A binder for this site on the YpoC family protein from Robertmurraya had to cover exposed aromatic side chains while accommodating the arginines, lysines and glutamates around them, a task that called for both nonpolar packing and well-placed polar groups.

Target sequence: MRKNDIQNGFLEWKTIEGRLGELIRIREKQETALLMDKGLSLFYKQLLLVNNMEPNLENKALKELKIKPINVEERLSFIQGRQGSFHSFKQLVELFKELEKQYAKKASLEKF

Starting minibinder: MSEEERQEEYVDRSLSEYIFMAEQGEITPEDAEDLLEFVASLSERFRDKVEEARRRLEEIFRRQ

Predicted structure:
């Protein structure tokens, strides 16, 4: 059940990423910022799920997470401040890729 | 590898990637400035790298 929820979150991100890619190509900033906010919320949820935690904001200091991208707090803070920017979109794409890679490594080790 | 070394590799990769994208005409000066501001916020030890990258980016944009 939890593994299914984690996979569904990464699939949902792929849909959001595709829409964002189109908005970024035409330099649309207002809809990009709104959709980036949705992607950011999804990332926080995924981050907690991958760390076996309840997907809600009350649960966490990000410093305590064992599975997280490098500089995650700084990168998320920047994205929150500039949700319409190309740099923020690129960062969010990278954050999801890095988290998924670490989750795949964790899942592989648990099979032993 | 230490966290400092991982962070420096992240910074080097990011700066190189943005310079490449600027050379290809794929980003604006605003896009490049967002990265430079972010890298500067990570640590003062990256100040020289940020300055060098800014000079290279300004030259690239000037020619466009």

In the starting design, the binder's first helix ran past target Asn71, Arg75, His87 and Lys90, its loop rested on target Phe86, and its second helix faced target Phe78 and Arg82. Every structure and binding effect described here was computed, and none was measured. Each round applied one or more replacements to the parent, the best design up to that point.

## Round 1: position 10

Tyr10→Thr was predicted to weaken binding greatly. The tyrosine had lain against target Arg75 and hydrogen-bonded to target Gln91, whereas the variant could not be placed reliably on the target. Threonine may have offered too little nonpolar surface, and its branched side chain also tends to suit helices poorly.

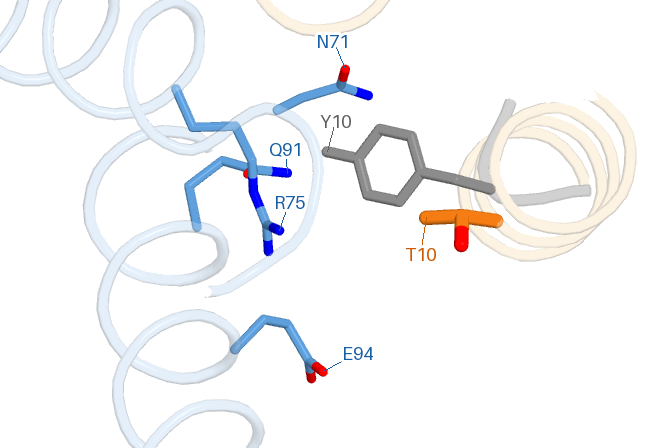
Tyr10→Thr near target Arg75 and Gln91, with the old side chain in gray, the new one in orange and target residues in blue. The close-ups each come from a single predicted structure, whose polar contacts are dashed; the description keeps to bonds found in a majority of the models.

## Round 2: positions 6, 18 and 27

The calculation strongly disfavored Arg6→Met/Tyr18→Ser/Ile27→Glu, and no dependable complex emerged. Binder Arg6 had only grazed target Ile70, but Tyr18 had engaged target His87 and Lys90, and Ile27 had covered target Phe86. Putting polar groups in place of this packing was a plausible cause, although the individual effects could not be separated.

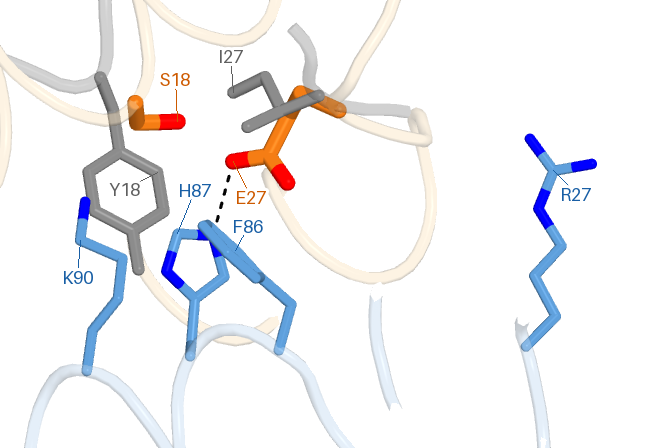
Tyr18→Ser and Ile27→Glu beside target Arg27, Phe86, His87 and Lys90.

## Round 3: positions 10, 13 and 35

Tyr10→Leu/Arg13→Lys/Leu35→Ala was predicted to strengthen binding, and all three replacements entered the parent. Binder Leu10 packed against target Ile70, giving up the tyrosine's contacts with target Arg75 and Gln91. Position 13 had no consistent partner before or after, and Ala35 still touched target His87.

Elsewhere, binder Gln7 gained packing on target Asn71 and binder Phe38 on target His87, while binder Asp34 left target Phe78. A close approach of like charges, binder Glu17 and target Glu94, also disappeared. The helices may have settled into a better fit, but no single replacement could be credited.

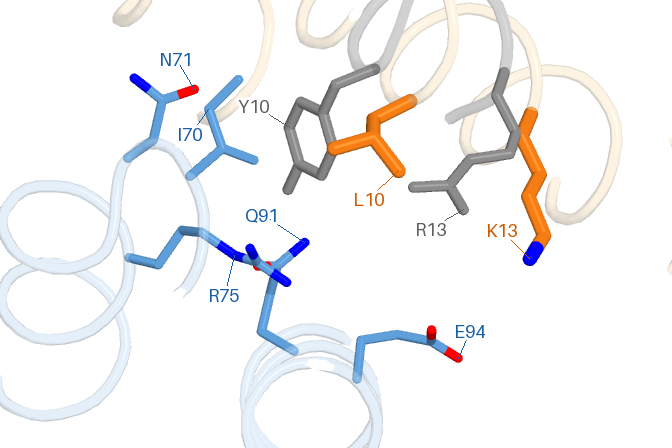
Tyr10→Leu and Arg13→Lys with target Ile70, Arg75, Gln91 and Glu94.

## Round 4: positions 18 and 34

For Tyr18→Phe/Asp34→Leu, the predicted effect was strongly negative, and the binder's placement became uncertain. Binder Tyr18 had hydrogen-bonded to target His87, and Asp34 had formed a salt bridge to target Arg82 and a hydrogen bond to target Ser85. Neither nonpolar side chain could supply such bonds, which probably helped to orient the helices.

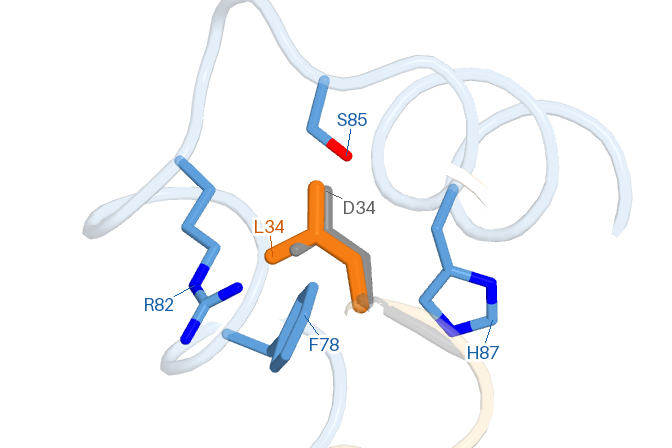
Asp34→Leu near target Arg82, Ser85 and His87, with the variant laid onto the parent's pose.

## Round 5: position 38

Phe38→Tyr was heavily disfavored by the calculation. The ring stayed against target Arg75, Phe78 and His87 and reached target Gln91, but both it and binder Leu42 lost contact with target Glu74. The added hydroxyl gained no hydrogen bond to the target, suggesting that it crowded the site or was buried without compensation.

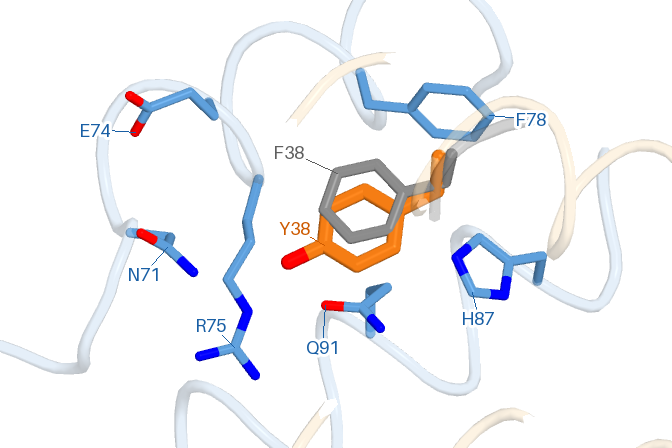
Phe38→Tyr among target Glu74, Arg75, Phe78, His87 and Gln91.

## Round 6: position 18

Tyr18→Met was predicted to weaken binding. Methionine preserved the contact with target Phe86 but neither packed against nor hydrogen-bonded to target His87, which also lost its contact with binder Asp34. Gains elsewhere, including a salt bridge from binder Lys13 to target Glu94, apparently did not make up for the missing ring and hydroxyl.

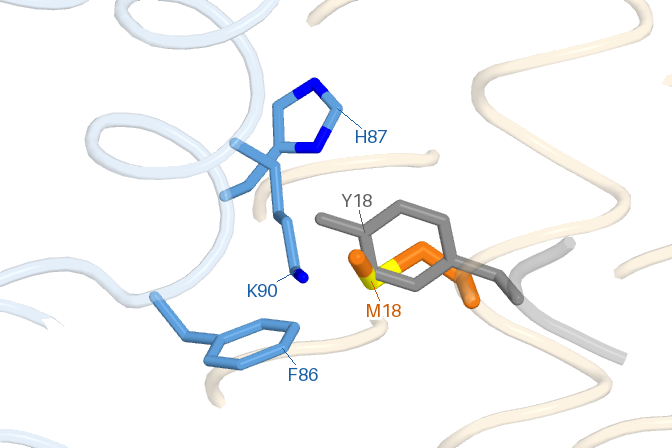
Tyr18→Met beside target Phe86, His87 and Lys90.

## Round 7: positions 37 and 38

Glu37→Tyr/Phe38→Tyr had a large negative predicted effect. Position 37 traded its salt bridge to target Arg82 for packing on target Phe78, while position 38 kept target Phe78 and His87 but lost Glu74 and Arg75. Some first-helix packing also disappeared. Since Tyr38 had been strongly disfavored alone, the cost of the lost salt bridge remained unclear.

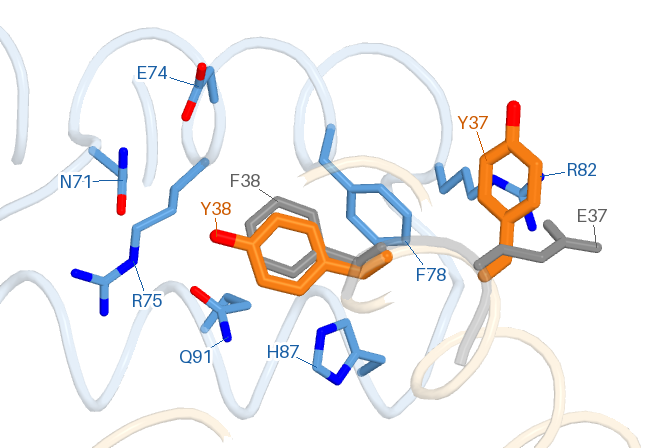
Glu37→Tyr and Phe38→Tyr with target Glu74, Arg75, Phe78, Arg82 and His87.

## Round 8: positions 34 and 38

With Asp34→Gln/Phe38→Tyr, binding was predicted to be much weaker, and no convincing arrangement was found. Glutamine lacked the charge that had paired binder Asp34 with target Arg82. That loss may have compounded the penalty for placing a hydroxyl where binder Phe38 had packed.

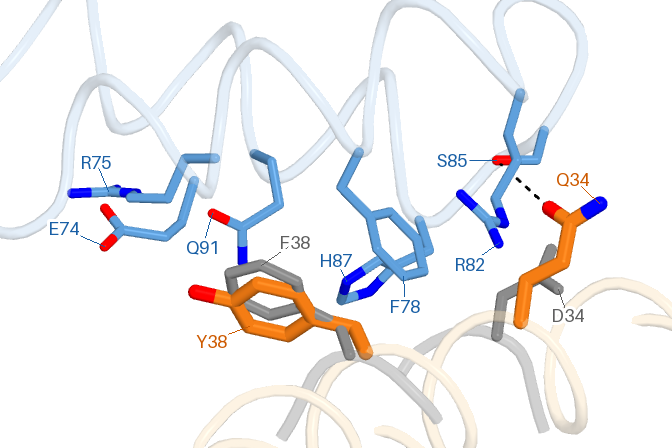
Asp34→Gln and Phe38→Tyr near target Phe78, Arg82, Ser85 and His87.

## Round 9: position 42

The calculation disfavored Leu42→Met. Leucine had touched both Asn71 and Glu74 of the target, whereas methionine retained only Asn71. Both side chains are nonpolar, so the difference probably lay in shape, with branched leucine fitting better than a flexible, linear chain.

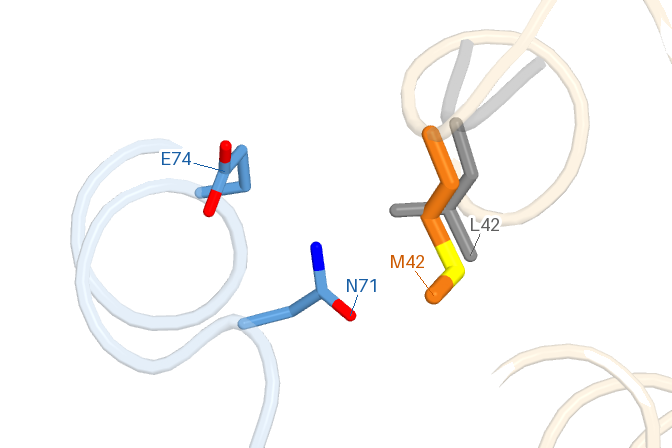
Leu42→Met next to target Asn71 and Glu74.

## Round 10: positions 3, 14 and 35

Glu3→Ser/Ser14→Leu/Ala35→Phe was predicted to weaken binding sharply and left the complex poorly defined. Binder Glu3 had rested on target Ile70 and Ala35 on target His87, while Ser14 had lacked a regular partner. The two larger side chains may have overfilled the space around the histidine, though there were no reliable new contacts to confirm this.

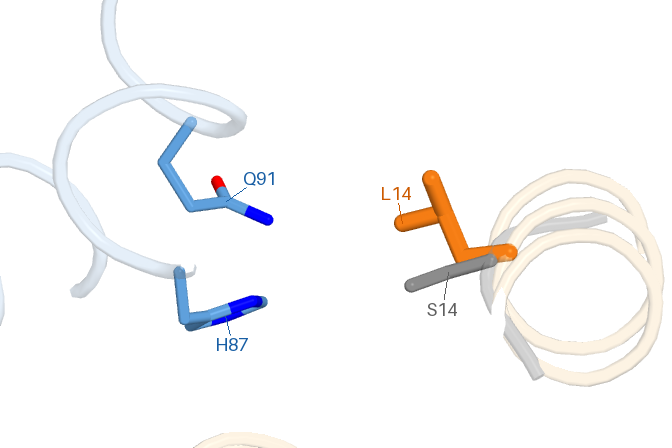
Ser14→Leu near target His87 and Gln91, with the variant superimposed on the parent's pose.

## Round 11: position 7

The predicted effect of Gln7→Thr was positive, and this variant became the parent. Threonine kept both the hydrogen bond and the packing with target Asn71. Binder Leu10 shifted from target Ile70 to Arg75, and binder Asp34 lost its contact with target His87. A shorter side chain may have made the same bond with less loss of flexibility.

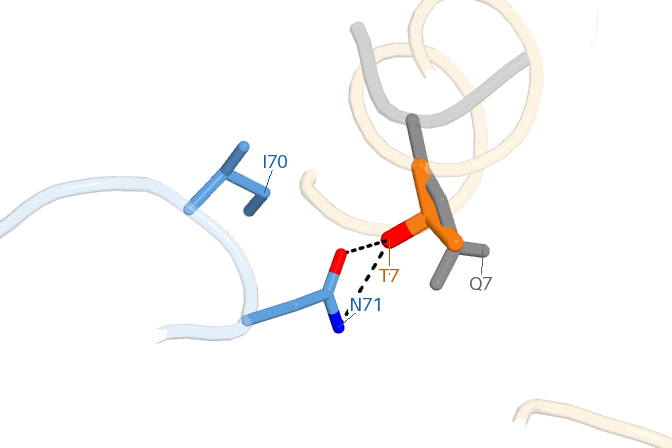
Gln7→Thr beside target Ile70 and Asn71.

## Round 12: position 30

Glu30→Asp left predicted binding essentially unchanged, and the parent was retained. Glutamate had formed a salt bridge with target Lys29, while the shorter aspartate found no lasting partner. This ion pair probably contributed little, as is common where water competes for the charges.

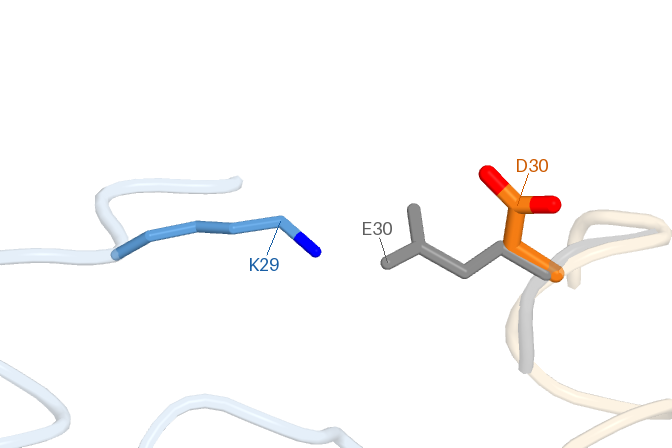
Glu30→Asp near target Lys29.

## Round 13: positions 21 and 38

Met21→Leu/Phe38→Asn was disfavored by the calculation. Binder Leu21 maintained the packing on target Phe86. Binder Asn38 still touched target Phe78 and His87 and added hydrogen bonds to target His87 and Gln91, but no longer reached target Arg75. Binder Thr7, Leu10 and Leu42 also lost packing. The new polar bonds seemed an inadequate exchange for the phenyl ring, although Leu21 may have contributed.

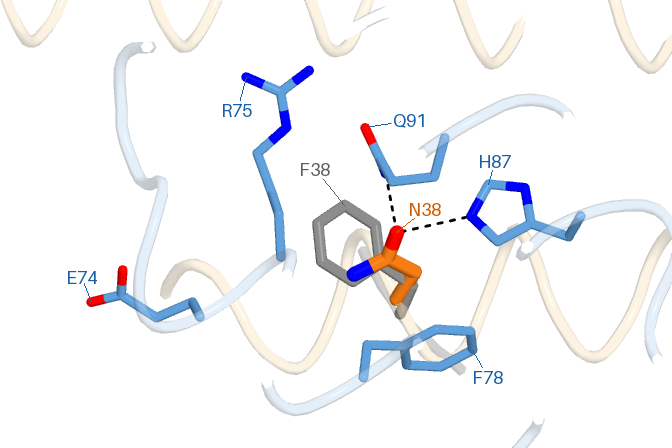
Phe38→Asn among target Arg75, Phe78, His87 and Gln91.

## Round 14: positions 10 and 18

Leu10→Glu/Tyr18→Leu was predicted to weaken binding severely, with no trustworthy binding geometry. Binder Leu10 had lain along target Arg75, and Tyr18 had spanned target Phe86 and His87. Glutamate could in principle pair with the arginine, but any such attraction appeared insufficient to offset the removal of Leu10 and the tyrosine.

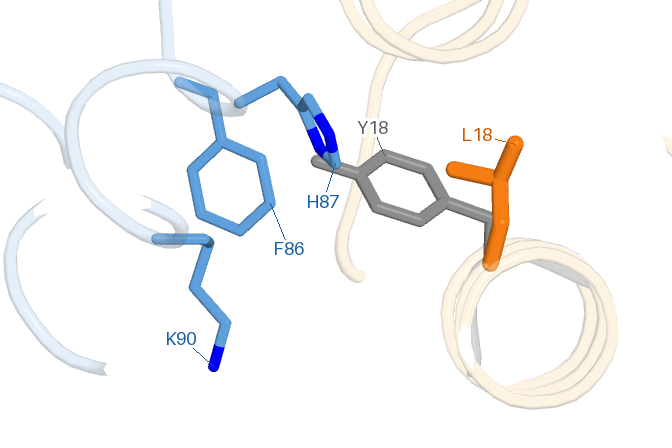
Tyr18→Leu with target Phe86, His87 and Lys90.

## Round 15: positions 34 and 38

The calculation strongly disfavored Asp34→Asn/Phe38→Asn and could not settle on a placement. Asparagine preserved the size of binder Asp34 but removed the charge facing target Arg82. Asn38 had still allowed a defined complex in round 13, so the comparison suggested a role for that charge without isolating it.

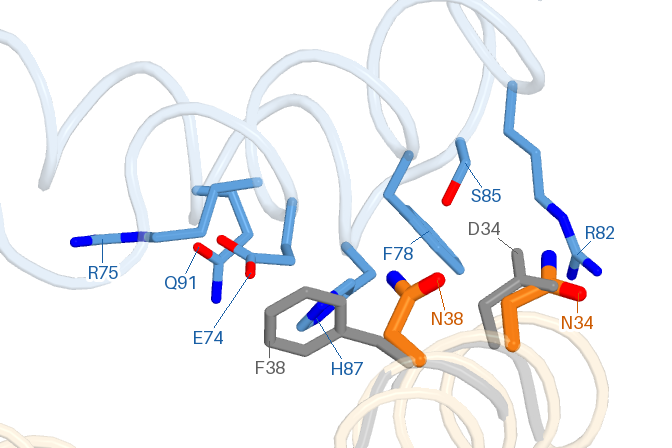
Asp34→Asn and Phe38→Asn near target Phe78, Arg82, Ser85 and His87, with the variant overlaid on the parent's pose.

## Round 16: positions 35 and 42

For Ala35→Pro/Leu42→Lys, the predicted effect was large and negative, and the modelled interface was unreliable. Binder Ala35 had contacted target His87, and Leu42 target Glu74. Proline lacks a backbone amide hydrogen and may have distorted the second helix, outweighing any attraction between the new lysine and the glutamate.

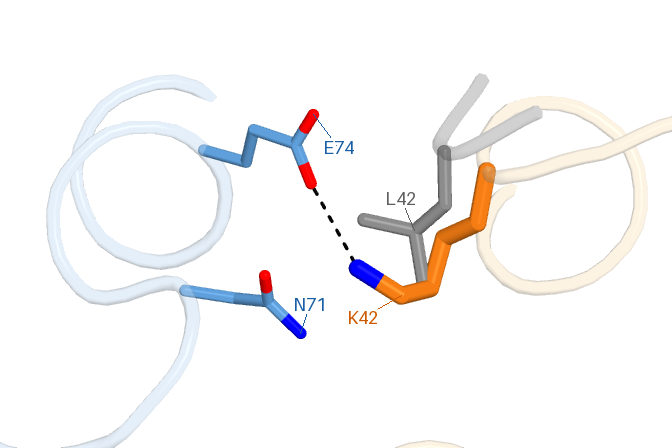
Leu42→Lys beside target Asn71 and Glu74.

## Round 17: positions 18, 34 and 42

Tyr18→Lys/Asp34→Glu/Leu42→His was predicted to weaken binding greatly and yielded no credible complex. It put a positive charge where a ring had met target Phe86 and His87, lengthened the acid linking target Arg82 and Ser85, and replaced nonpolar packing on target Glu74 with a polar ring. Any of these could have disturbed the fit.

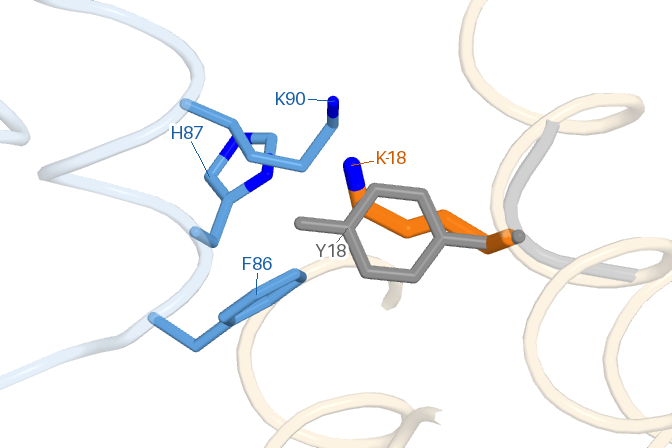
Tyr18→Lys near target Phe86, His87 and Lys90, with the variant placed in the parent's pose.

## Round 18: positions 14 and 27

Ser14→Val/Ile27→Val was favored by the calculation, and both replacements were carried forward. Binder Val14 packed against target His87, which serine had scarcely reached, and Val27 kept the loop on target Phe86. Binder Glu37 also gained packing on target Arg82. Modest added bulk beside the histidine was a plausible source of the gain, but neither valine was tested alone.

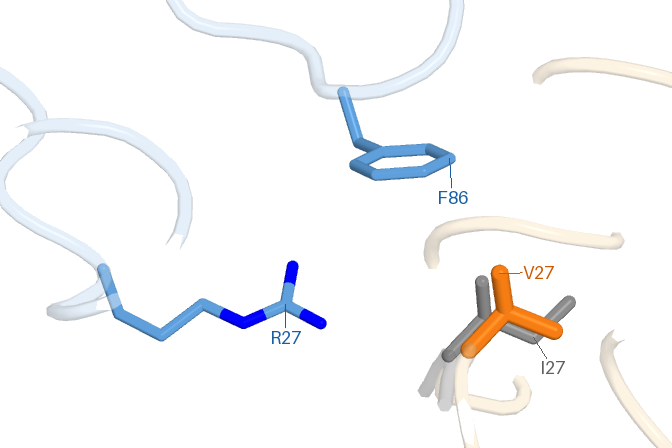
Binder Ile27→Val next to target Arg27 and Phe86.

## Round 19: position 31

The predicted effect of Asp31→Glu was about neutral, so the parent kept aspartate. Both acids formed a salt bridge with target Arg27 and lay against target Phe86, suggesting that either length fitted. Binder Asp34 lost its hydrogen bond to target Ser85 without an evident net cost.

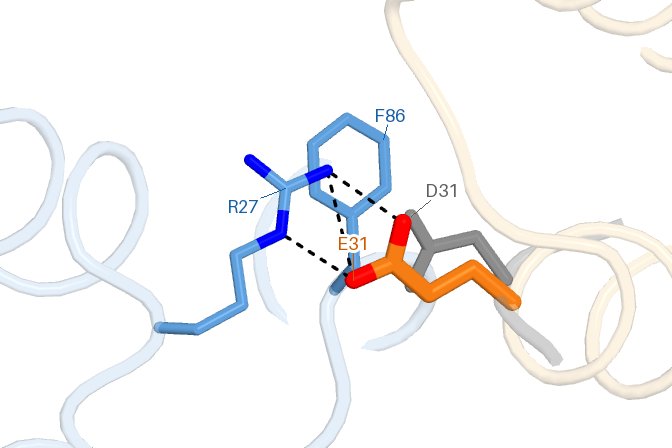
Asp31→Glu with target Arg27 and Phe86.

## The final design and the target's preferences

The best design came from round 18 and carried Gln7→Thr/Tyr10→Leu/Arg13→Lys/Ser14→Val/Ile27→Val/Leu35→Ala. The calculation favored it by a wide margin over the start and modelled its interface with confidence.

Final sequence: MSEEERTEELVDKVLSEYIFMAEQGEVTPEDAEDALEFVASLSERFRDKVEEARRRLEEIFRRQ

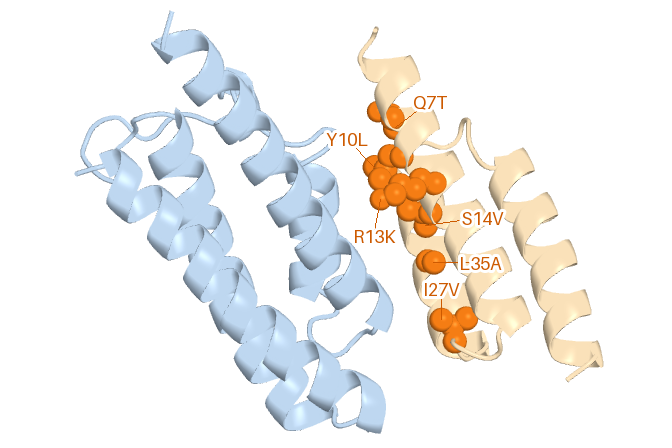
The final complex, with the target in pale blue, the binder in pale orange and side chains that differ from the start as orange spheres.

The predictions favored close, mostly nonpolar packing around target Phe78, Phe86 and His87. The clearest evidence concerned binder Phe38, whose unsubstituted ring met target Arg75, Phe78, His87 and Gln91, and binder Tyr18, which covered target Phe86 and hydrogen-bonded to target His87. Compact binder Val14 and Ala35 accompanied them at the histidine, and Met21 and Val27 at target Phe86, although these four positions were varied only in combinations.

Toward target Asn71, the calculation preferred a short hydrogen-bonding threonine at binder position 7 and leucine over methionine at 42, with binder Leu10 lying on target Arg75 nearby. Complementary charges completed the site: binder Asp34 and Glu37 paired with target Arg82, either acid at binder position 31 with target Arg27, and binder Lys13 with target Glu94. The salt bridge from binder position 30 appeared dispensable.

The predictions argued most directly against adding a hydroxyl at binder position 38 or giving up the tyrosine at 18. Less certainly, because other replacements accompanied them, they also disfavored altering binder Asp34, placing bulky residues at 14 and 35, and introducing proline into the second helix.